Biochemist: What surface does this antibody Fv cover on its target, ferrous iron transport protein A from Oscillatoriales?

The target sequence: MNTNTYLRNLAVGCRGRVVGYEMVSGGYTGRLISMGLTPGTEFTLTRHMPLGGCVEIEVQGCNLSLRKHEADALCIEEVDEESTDIEFYN

The starting antibody: VH: QVQLKQSDAELVKPGASVKISCKASGYTFTDYDMHWVKQKPEQGLDWIGYIDPQSGDTKYNEKFKDKVTLTADKSSSTASMHLNSLTSEDSAVYFCKRYEYYDDYWGQGTTLTVSS VL: DILMTQSHKFMSTSVGDRVSITCKASQDISDFLAWYQQKPGRSPKVLIYSASNRATGVPDRFTGSGSGTDFTLTISNVQSEDLTDYFCQQVLTYPLTFGVGTKLELK

Computed backbone of the complex, before any changes:
Amino acid sequence: MNTNTYLRNLAVGCRGRVVGYEMVSGGYTGRLISMGLTPGTEFTLTRHMPLGGCVEIEVQGCNLSLRKHEADALCIEEVDEESTDIEFYN
Amino acid sequence: QVQLKQSDAELVKPGASVKISCKASGYTFTDYDMHWVKQKPEQGLDWIGYIDPQSGDTKYNEKFKDKVTLTADKSSSTASMHLNSLTSEDSAVYFCKRYEYYDDYWGQGTTLTVSS
Amino acid sequence: DILMTQSHKFMSTSVGDRVSITCKASQDISDFLAWYQQKPGRSPKVLIYSASNRATGVPDRFTGSGSGTDFTLTISNVQSEDLTDYFCQQVLTYPLTFGVGTKLELK
């Protein structure tokens, strides 16, 4: 079972963080790294393209366009900064 | 380098069937949808449909769905378009293209002439 | 189906001029519009995606603008190689429909 979220499933305006890469998509890892999409990198999803599964994201002030298979090769987690986890000491 | 090489021009009689092929190289064939476009002289461009070479899933423009069948052969990296029951209205140049929003690659075109 | 209308099939211009080619969608397509250039005997080439973004390698003189239903491709400082055909295409929903094209000719 894959616990990662696809970029296509993230809402516009949501932030995410790269956690790794899909193992079977190894041909895209080098390109994703060269685009600055390494583990720990945070991004904002700025646009879903309506056809073909392409997305646009903002990383470090730059807009990047990811093709369907590039986007699917990223393992990401959603960053929820508007949710406050209140830890009470106990 | 990405290349889409289409089969040679065809001269066929009305009522026949034809297959136009598009051989892909320079990229992983199954990673991208293959689209097909018809261009008649003086009438512009018509989007025919696409195939996802990985899954075989297709989408057709309604006006072509009874005329066209799209296939893809992973082992040869070749997408094909089969046109049936040809009439003079099918005479056109047909393109395959690897579709992306921000970048695309087109085959060189295949001219189909249906001569009565 | 979304109808894409290019109201001028032919437009005349001179080298060095500024020309604007229009395209109208029959319904709101936001900015999901592409512009293509096609030279005689050649395959189409994407110039503009998302209504206003130049594709890789496209000269600065090509500018796309508009959103919703009304779109414009502007060519500043027209060059002789620009005297060819231009098509718009909506990419919001299937079927992906094209305008009939505008041929830019020497005045």
């Amino acid at each position: 079972m894959n616990t990662n979220t696809y970029l296509r499933n993230l809402a516009v305006g949501c932030r995410g963080r790269v956690v790794g890469y899909e193992m079977v998509s190894g041909g895209y890892t080098g390109r994703l790294i060269s685009m600055g999409l390494t583990p720990g990198t945070e991004f904002t999803l700025t646009r879903h393209m309506p056809l073909g599964g392409c997305v646009e994201i903002e990383v470090q002030g730059c807009n990047l366009s990811l093709r369907k298979h590039e986007a699917d090769a990223l393992c990401i987690e959603e960053v929820d900064e508007e949710s406050t986890d209140i830890e009470f000491y106990n | 380098q990405v290349q889409l090489k289409q089969s040679d021009a065809e001269l066929v009689k009305p009522g026949a069937s034809v297959k136009i092929s598009c051989k892909a190289s320079g990229y992983t064939f199954t990673d991208y949808d293959m689209h097909w476009v018809k261009q008649k002289p003086e009438q512009g461009l018509d989007w025919i449909g696409y195939i996802d070479p990985q899954s075989g899933d297709t989408k057709y423009n309604e006006k072509f769905k009874d005329k066209v069948t799209l296939t893809a052969d992973k082992s040869s990296s070749t997408a094909s378009m089969h046109l049936n029951s040809l009439t003079s209205e099918d005479s056109a140049v047909y393109f395959c293209k690897r579709y992306e929003y921000y970048d695309d690659y087109w085959g060189q075109g295949t001219t189909l002439t249906v001569s009565s | 189906d979304i109808l894409m209308t290019q109201s001028h099939k032919f437009m005349s211009t001179s080298v060095g001029d500024r020309v604007s080619i229009t395209c109208k969608a029959s319904q709101d397509i936001s900015d999901f519009l592409a512009w293509y250039q096609q030279k005689p005997g050649r395959s189409p080439k994407v110039l503009i995606y998302s209504a206003s973004n130049r594709a890789t390698g496209v000269p600065d003189r090509f500018t796309g603008s508009g959103s919703g239903t009304d779109f414009t491709l502007t060519i500043s400082n027209v060059q002789s190689e620009d005297l060819t055909d231009y098509f718009c295409q909506q990419v919001l929903t299937y079927p992906l429909t094209f305008g009939v094209g505008t041929k830019l000719e020497l005045k």

Structural biologist: It covers a loop, the strands on either side and nearby helical residues, a mix of hydrophobic and basic side chains. Every structure and binding outcome here is computed, not measured. Numbering runs sequentially along each chain, without an antibody scheme.

Biochemist: Does heavy-chain tyrosine 102 to histidine, with light-chain phenylalanine 32 to glycine, improve predicted binding, or is it a liability?

Structural biologist: It's a predicted liability. In the starting design, Tyr102 rests against target Ser65, and Phe32 against target Arg47, Met49 and Pro50. The mutant cannot be placed reliably. Glycine removes that whole phenyl ring, a plausible cause, though histidine may contribute.

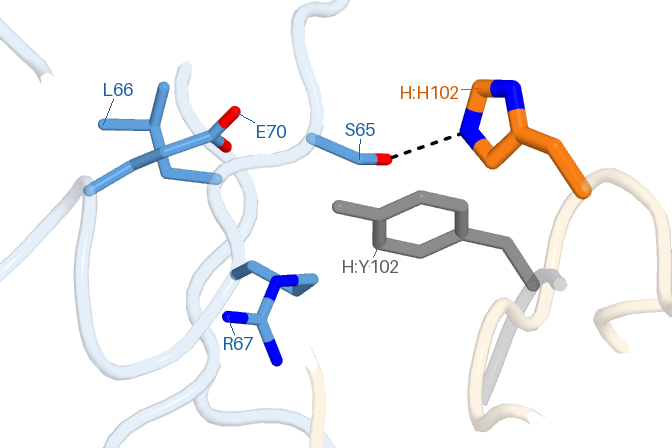
Heavy-chain tyrosine 102 to histidine near target Ser65 and Arg67, with the old side chain gray, the new one orange and target residues blue. These views use one predicted model apiece and draw its polar contacts as dashes; the text goes by what most predictions agree on, which may be fewer bonds.

Biochemist: Would heavy-chain glutamate 100 to aspartate, with light-chain phenylalanine 32 to isoleucine, hurt the modelled grip?

Structural biologist: Yes, binding is predicted to weaken, and no dependable pose emerges. Glu100 forms a salt bridge with target Arg67, which the shorter aspartate may struggle to reach. Branched isoleucine may also be a poor substitute for a flat ring.

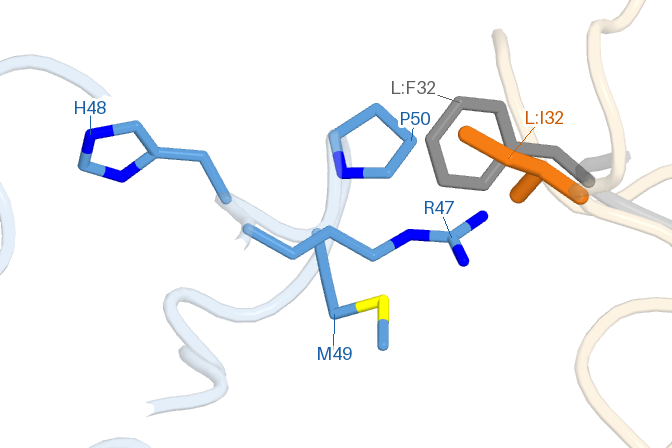
Light-chain phenylalanine 32 to isoleucine, overlaid on the earlier pose beside target Arg47, Met49 and Pro50.

Biochemist: With light-chain leucine 96 to valine, would the antibody be expected to hold on more firmly?

Structural biologist: Yes, more firmly in the prediction, and this becomes the current lead. Leu96 lies against target Leu51, whereas valine only grazes it. Elsewhere, heavy-chain Asp31 and Asp33 gain salt bridges to target Arg31 and Lys68 respectively, and heavy-chain Gln54 gains a hydrogen bond to target Tyr28. Perhaps the smaller side chain lets the heavy chain settle closer.

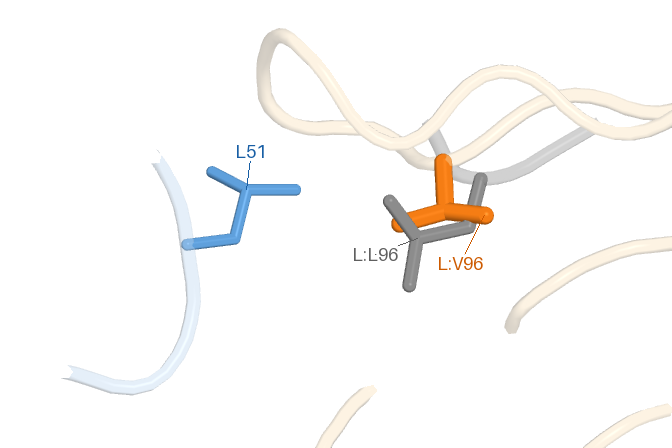
Light-chain leucine 96 to valine beside target Leu51.

Biochemist: Which way does predicted binding move for light-chain aspartate 31 to lysine?

Structural biologist: Sharply downward. Asp31 pairs with target Arg47, and the mutant has no convincing modelled pose. Lysine puts a positive charge opposite arginine, probably turning attraction into repulsion.

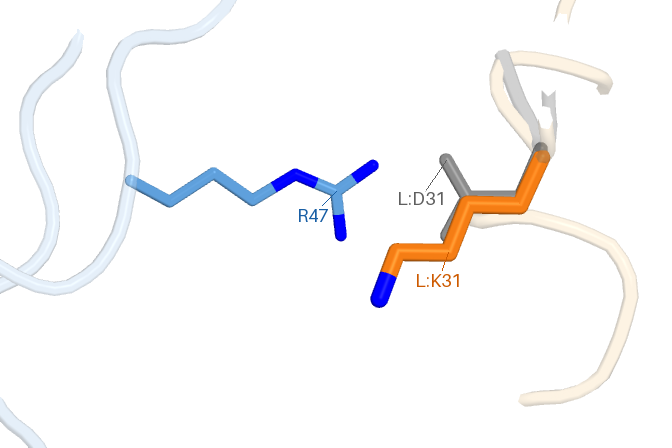
Light-chain aspartate 31 to lysine, overlaid on the earlier pose beside target Arg47.

Biochemist: Is heavy-chain tyrosine 101 to lysine, with light-chain leucine 92 to lysine, an improvement or a liability?

Structural biologist: Neither; it's predicted to be about neutral, so the current lead stays. Lys101 keeps tyrosine's contact with target Met49, trading a hydrogen bond to the target's Leu51 backbone for a salt bridge with its Glu56. Heavy-chain Gln54 gains a hydrogen bond to target His69. But where Leu92 sits against target Pro50, Lys92 only skims the loop. Gains and losses may cancel.

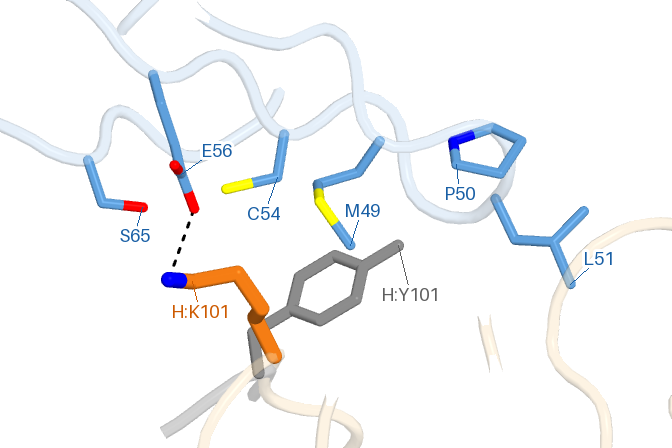
Heavy-chain tyrosine 101 to lysine among target Met49, Leu51 and Glu56.

Biochemist: Would heavy-chain tyrosine 102 to glutamine, with light-chain phenylalanine 32 to arginine, loosen the predicted hold?

Structural biologist: Yes, computed binding weakens greatly. In the current lead, Tyr102 touches and hydrogen-bonds to target Ser65, while Phe32 covers target Arg47 and Pro50. The mutant's placement is uncertain. Losing both rings could be responsible, as could adding positive charge beside Arg47.

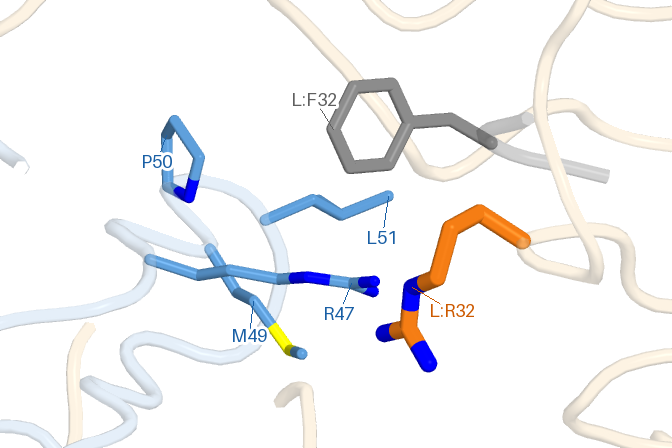
Light-chain phenylalanine 32 to arginine near target Arg47, Met49 and Pro50.

Biochemist: Would heavy-chain glutamate 100 to tryptophan and tyrosine 101 to lysine give a firmer modelled hold?

Structural biologist: Yes, a firmer one is predicted, and both join the current lead. Trp100 gives up the salt bridge to target Arg67 but spreads across target Cys54, Ser65 and Arg67. Lys101 loses the bond to the target's Leu51 backbone, yet contacts its Met49 and Cys54, pairs with its Glu56 and hydrogen-bonds to its Ser65. Broad aromatic packing may repay the lost charge pair, though neither mutation is tested alone.

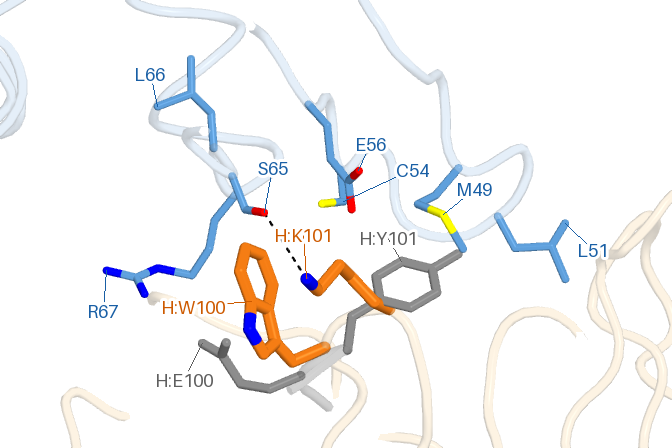
Heavy-chain glutamate 100 to tryptophan and tyrosine 101 to lysine, with target Cys54, Glu56, Ser65 and Arg67.

Biochemist: What direction does computed binding take with heavy-chain aspartate 31 to phenylalanine and light-chain leucine 92 to lysine?

Structural biologist: Downward, by prediction. Phe31 lies against target Tyr28 and Arg31 and makes a backbone hydrogen bond to target Arg67, but aspartate's salt bridge with Arg31 disappears. Lys92 keeps leucine's contact with target Pro50. The lost bridge may outweigh the new packing, although lysine could share the blame.

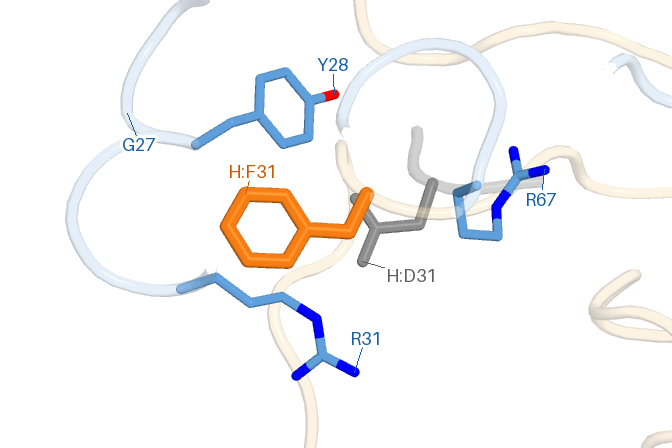
Heavy-chain aspartate 31 to phenylalanine near target Tyr28, Arg31 and Arg67.

Biochemist: Does heavy-chain tyrosine 99 to arginine, with light-chain valine 91 to leucine, help or hinder?

Structural biologist: It improves predicted binding, and both mutations carry forward. Tyr99 just brushes target Leu51 and Gly52, and Arg99 brushes only Leu51. Light-chain position 91 stays at the fringe of target Pro50 and Leu51. These contacts don't explain the gain.

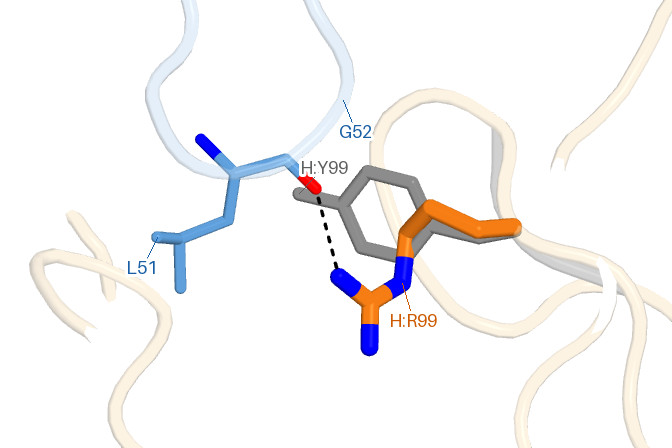
Heavy-chain tyrosine 99 to arginine near target Leu51 and Gly52.

Biochemist: Would heavy-chain threonine 28 to asparagine, with light-chain tyrosine 94 to histidine, hurt the expected grip?

Structural biologist: Yes, modelled binding weakens. Both Thr28 and Asn28 scarcely reach target Arg31. His94 still meets target Leu51 but lacks tyrosine's hydrogen bond to that residue's backbone. The shorter side chain probably cannot span the gap, making it the likelier cause.

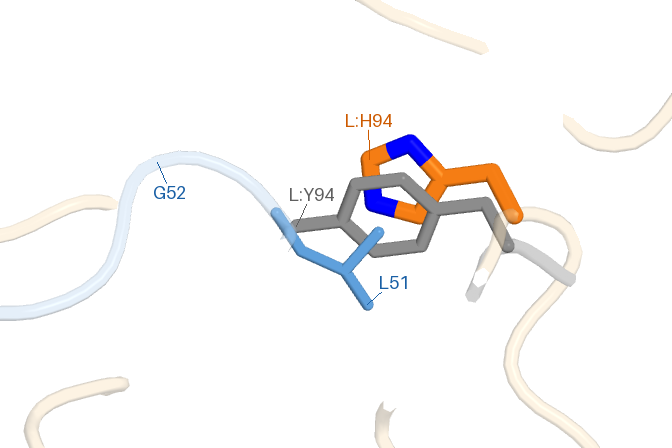
Light-chain tyrosine 94 to histidine beside target Leu51 and Gly52.

Biochemist: With heavy-chain tryptophan 100 to leucine and light-chain phenylalanine 32 to tyrosine, would the modelled antibody hold more firmly?

Structural biologist: No, far less firmly in the prediction, with no trustworthy pose. Trp100 spans target Cys54, Ser65, Leu66 and Arg67, a surface leucine may be too small to cover. Tyrosine adds a hydroxyl where Phe32 fits against target Arg47, Met49 and Pro50. Either could do the damage.

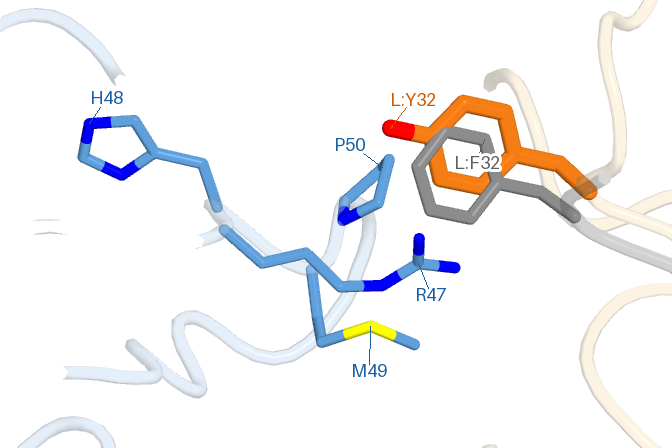
Light-chain phenylalanine 32 to tyrosine, overlaid on the earlier pose beside target Arg47, Met49 and Pro50.

Biochemist: Where does predicted binding go with heavy-chain aspartate 52 to serine, plus light-chain aspartate 31 to methionine and leucine 92 to tryptophan?

Structural biologist: Steeply downward, and the modelled placement is unreliable. Asp52 pairs with target Lys68 and hydrogen-bonds to target His69, Asp31 pairs with target Arg47, and Leu92 meets target Pro50. Removing those acids while adding bulk offers several possible causes.

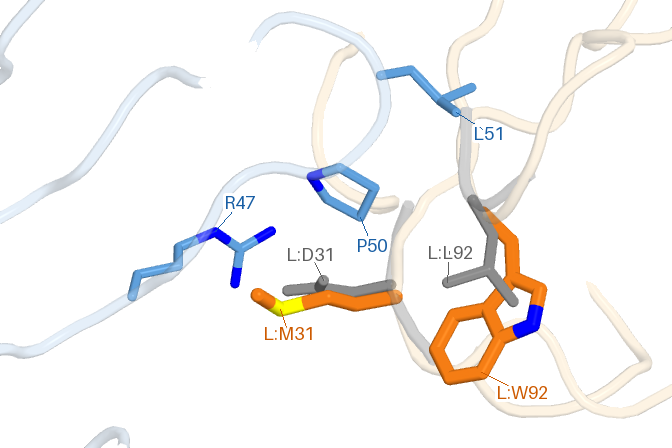
Light-chain leucine 92 to tryptophan and aspartate 31 to methionine, overlaid on the earlier pose near target Arg47, Pro50 and Leu51.

Biochemist: Is heavy-chain tyrosine 32 to leucine, with light-chain aspartate 31 to glycine and leucine 92 to isoleucine, a benefit or a liability?

Structural biologist: A severe predicted liability, leaving no clear pose. Leucine cannot reproduce the hydrogen bond that Tyr32 makes while lying against target Arg67. Glycine removes the acidic partner of target Arg47, and isoleucine changes the shape facing target Pro50. Their effects can't be separated.

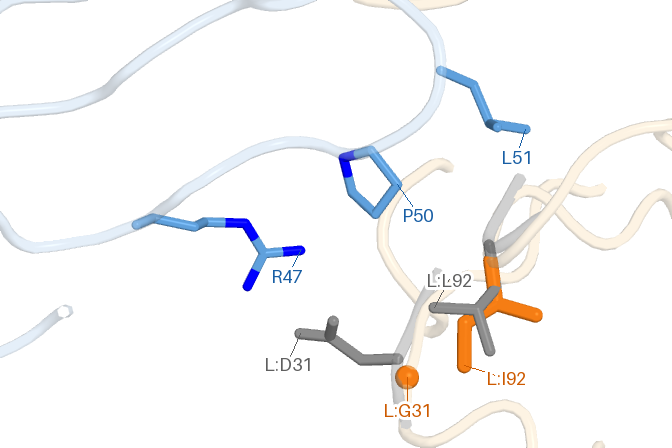
Light-chain leucine 92 to isoleucine and aspartate 31 to glycine, overlaid on the earlier pose near target Arg47, Pro50 and Leu51.

Biochemist: Would heavy-chain aspartate 33 to glutamate, with light-chain serine 50 to tyrosine, harm the computed grip?

Structural biologist: Yes, predicted binding is much weaker. Asp33 forms a salt bridge with target Lys68, and Ser50 hydrogen-bonds to target Arg47. Both replacements are larger and may overshoot those partners, though the mutant's pose is too uncertain to tell.

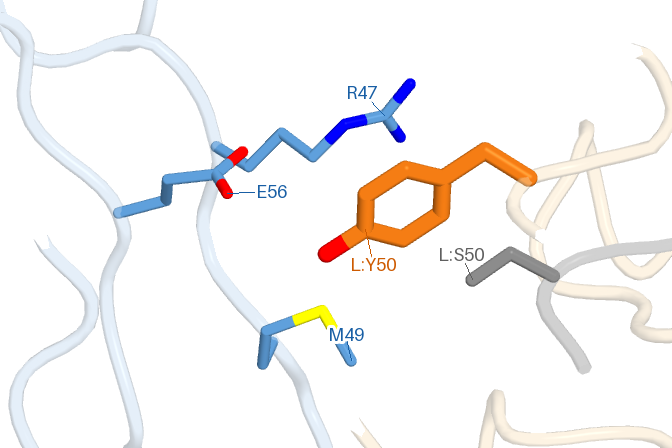
Light-chain serine 50 to tyrosine near target Arg47, Met49 and Glu56.

Biochemist: Would light-chain leucine 92 to tryptophan alone make the expected hold firmer?

Structural biologist: No, a far looser hold is predicted. Tryptophan still contacts target Pro50, and heavy-chain Lys101 gains packing against target Ser65, but light-chain Ser50 loses its hydrogen bond to target Arg47. The bulky ring may nudge the light chain out of position.

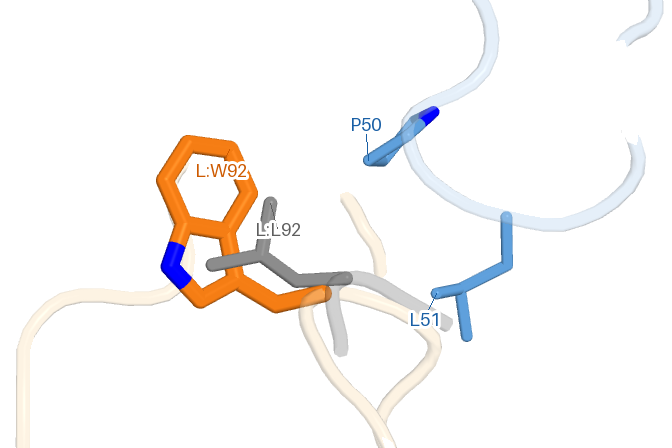
Light-chain leucine 92 to tryptophan beside target Pro50 and Leu51.

Biochemist: For light-chain aspartate 31 to glutamate, what is the direction of any change?

Structural biologist: Downward: predicted binding deteriorates greatly. Aspartate's salt bridge to target Arg47 goes, and glutamate finds no consistent contact. Light-chain Phe32 and Ser50 also lose their contacts with Arg47. Since the charge is unchanged, side-chain length appears to matter too.

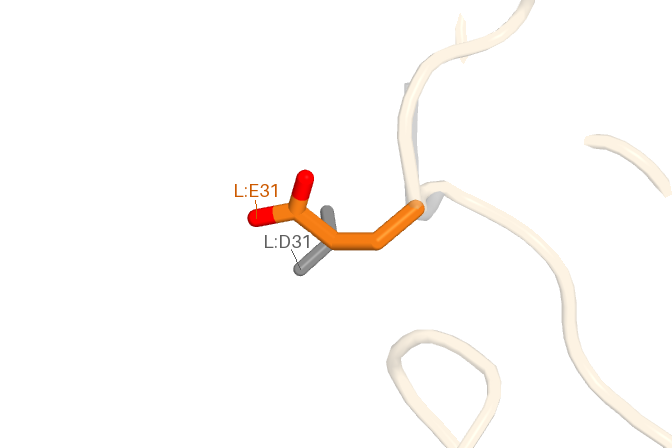
Light-chain aspartate 31 to glutamate, with the earlier antibody overlaid on the new pose and no target residue close enough to draw.

Biochemist: Do heavy-chain tyrosine 32 to histidine and arginine 99 to leucine, with light-chain leucine 91 to methionine, help or hinder?

Structural biologist: They improve predicted binding and enter the current lead. His32 preserves tyrosine's packing and hydrogen bond with target Arg67. Leu99 nestles against target Leu51 and Gly52, where arginine hardly made contact, while Met91 stays peripheral to target Pro50 and Leu51. Heavy-chain Asp31 gains a salt bridge to Arg67, and heavy-chain Lys101 gains packing against target Ser65 but loses its bridge to target Glu56. Better hydrophobic fit may help, but no single mutation can take the credit.

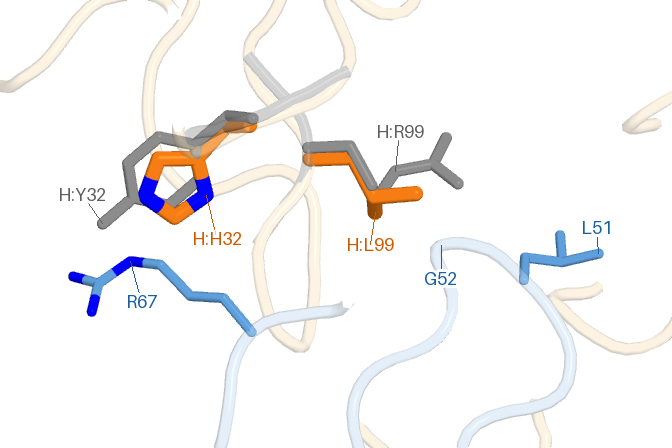
Heavy-chain tyrosine 32 to histidine and arginine 99 to leucine, with target Leu51, Gly52 and Arg67.

Biochemist: Which design comes out best overall?

Structural biologist: That mutant, with this sequence: VH: QVQLKQSDAELVKPGASVKISCKASGYTFTDHDMHWVKQKPEQGLDWIGYIDPQSGDTKYNEKFKDKVTLTADKSSSTASMHLNSLTSEDSAVYFCKRLWKYDDYWGQGTTLTVSS VL: DILMTQSHKFMSTSVGDRVSITCKASQDISDFLAWYQQKPGRSPKVLIYSASNRATGVPDRFTGSGSGTDFTLTISNVQSEDLTDYFCQQMLTYPVTFGVGTKLELK

It differs from the start by heavy-chain His32, Leu99, Trp100 and Lys101, and light-chain Met91 and Val96. Its predicted binding is far better, and its interface is modelled with confidence.

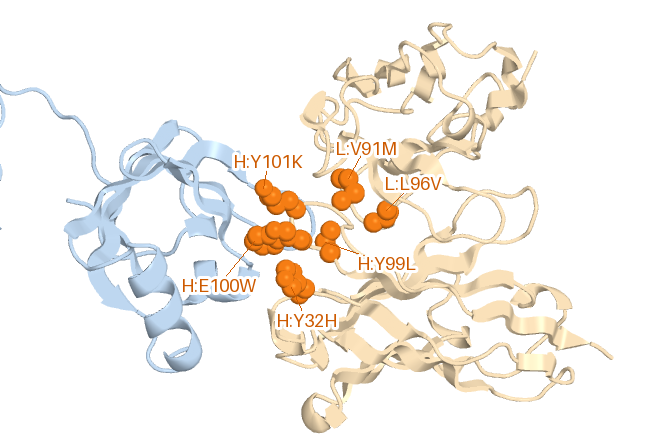
The whole final complex, with the target pale blue, the antibody pale orange and side chains that differ from the start as orange spheres.

Biochemist: So what does this target want from a binder?

Structural biologist: The predictions favor aspartates facing its basic residues. The clearest case is light-chain Asp31 at target Arg47, alongside light-chain Ser50. Heavy-chain Asp31 meets target Arg31 and Arg67, while heavy-chain Asp33 and Asp52 meet target Lys68.

Around the target's Met49, Pro50 and Leu51, they favor fitted hydrophobic side chains: light-chain Phe32, Leu92 and Tyr94, heavy-chain Leu99, and a small valine at light-chain 96. Around its Cys54, Ser65 and Arg67, they favor the broad ring of heavy-chain Trp100 together with the long Lys101, plus a hydrogen-bonding ring at heavy-chain 32. Many of these preferences rest on combined mutations.

They argue most directly against reversing the charge of light-chain Asp31, lengthening it, or putting tryptophan at light-chain 92. Replacing light-chain Phe32 also looks risky: every mutant that does so fares worse, though always with a second mutation present.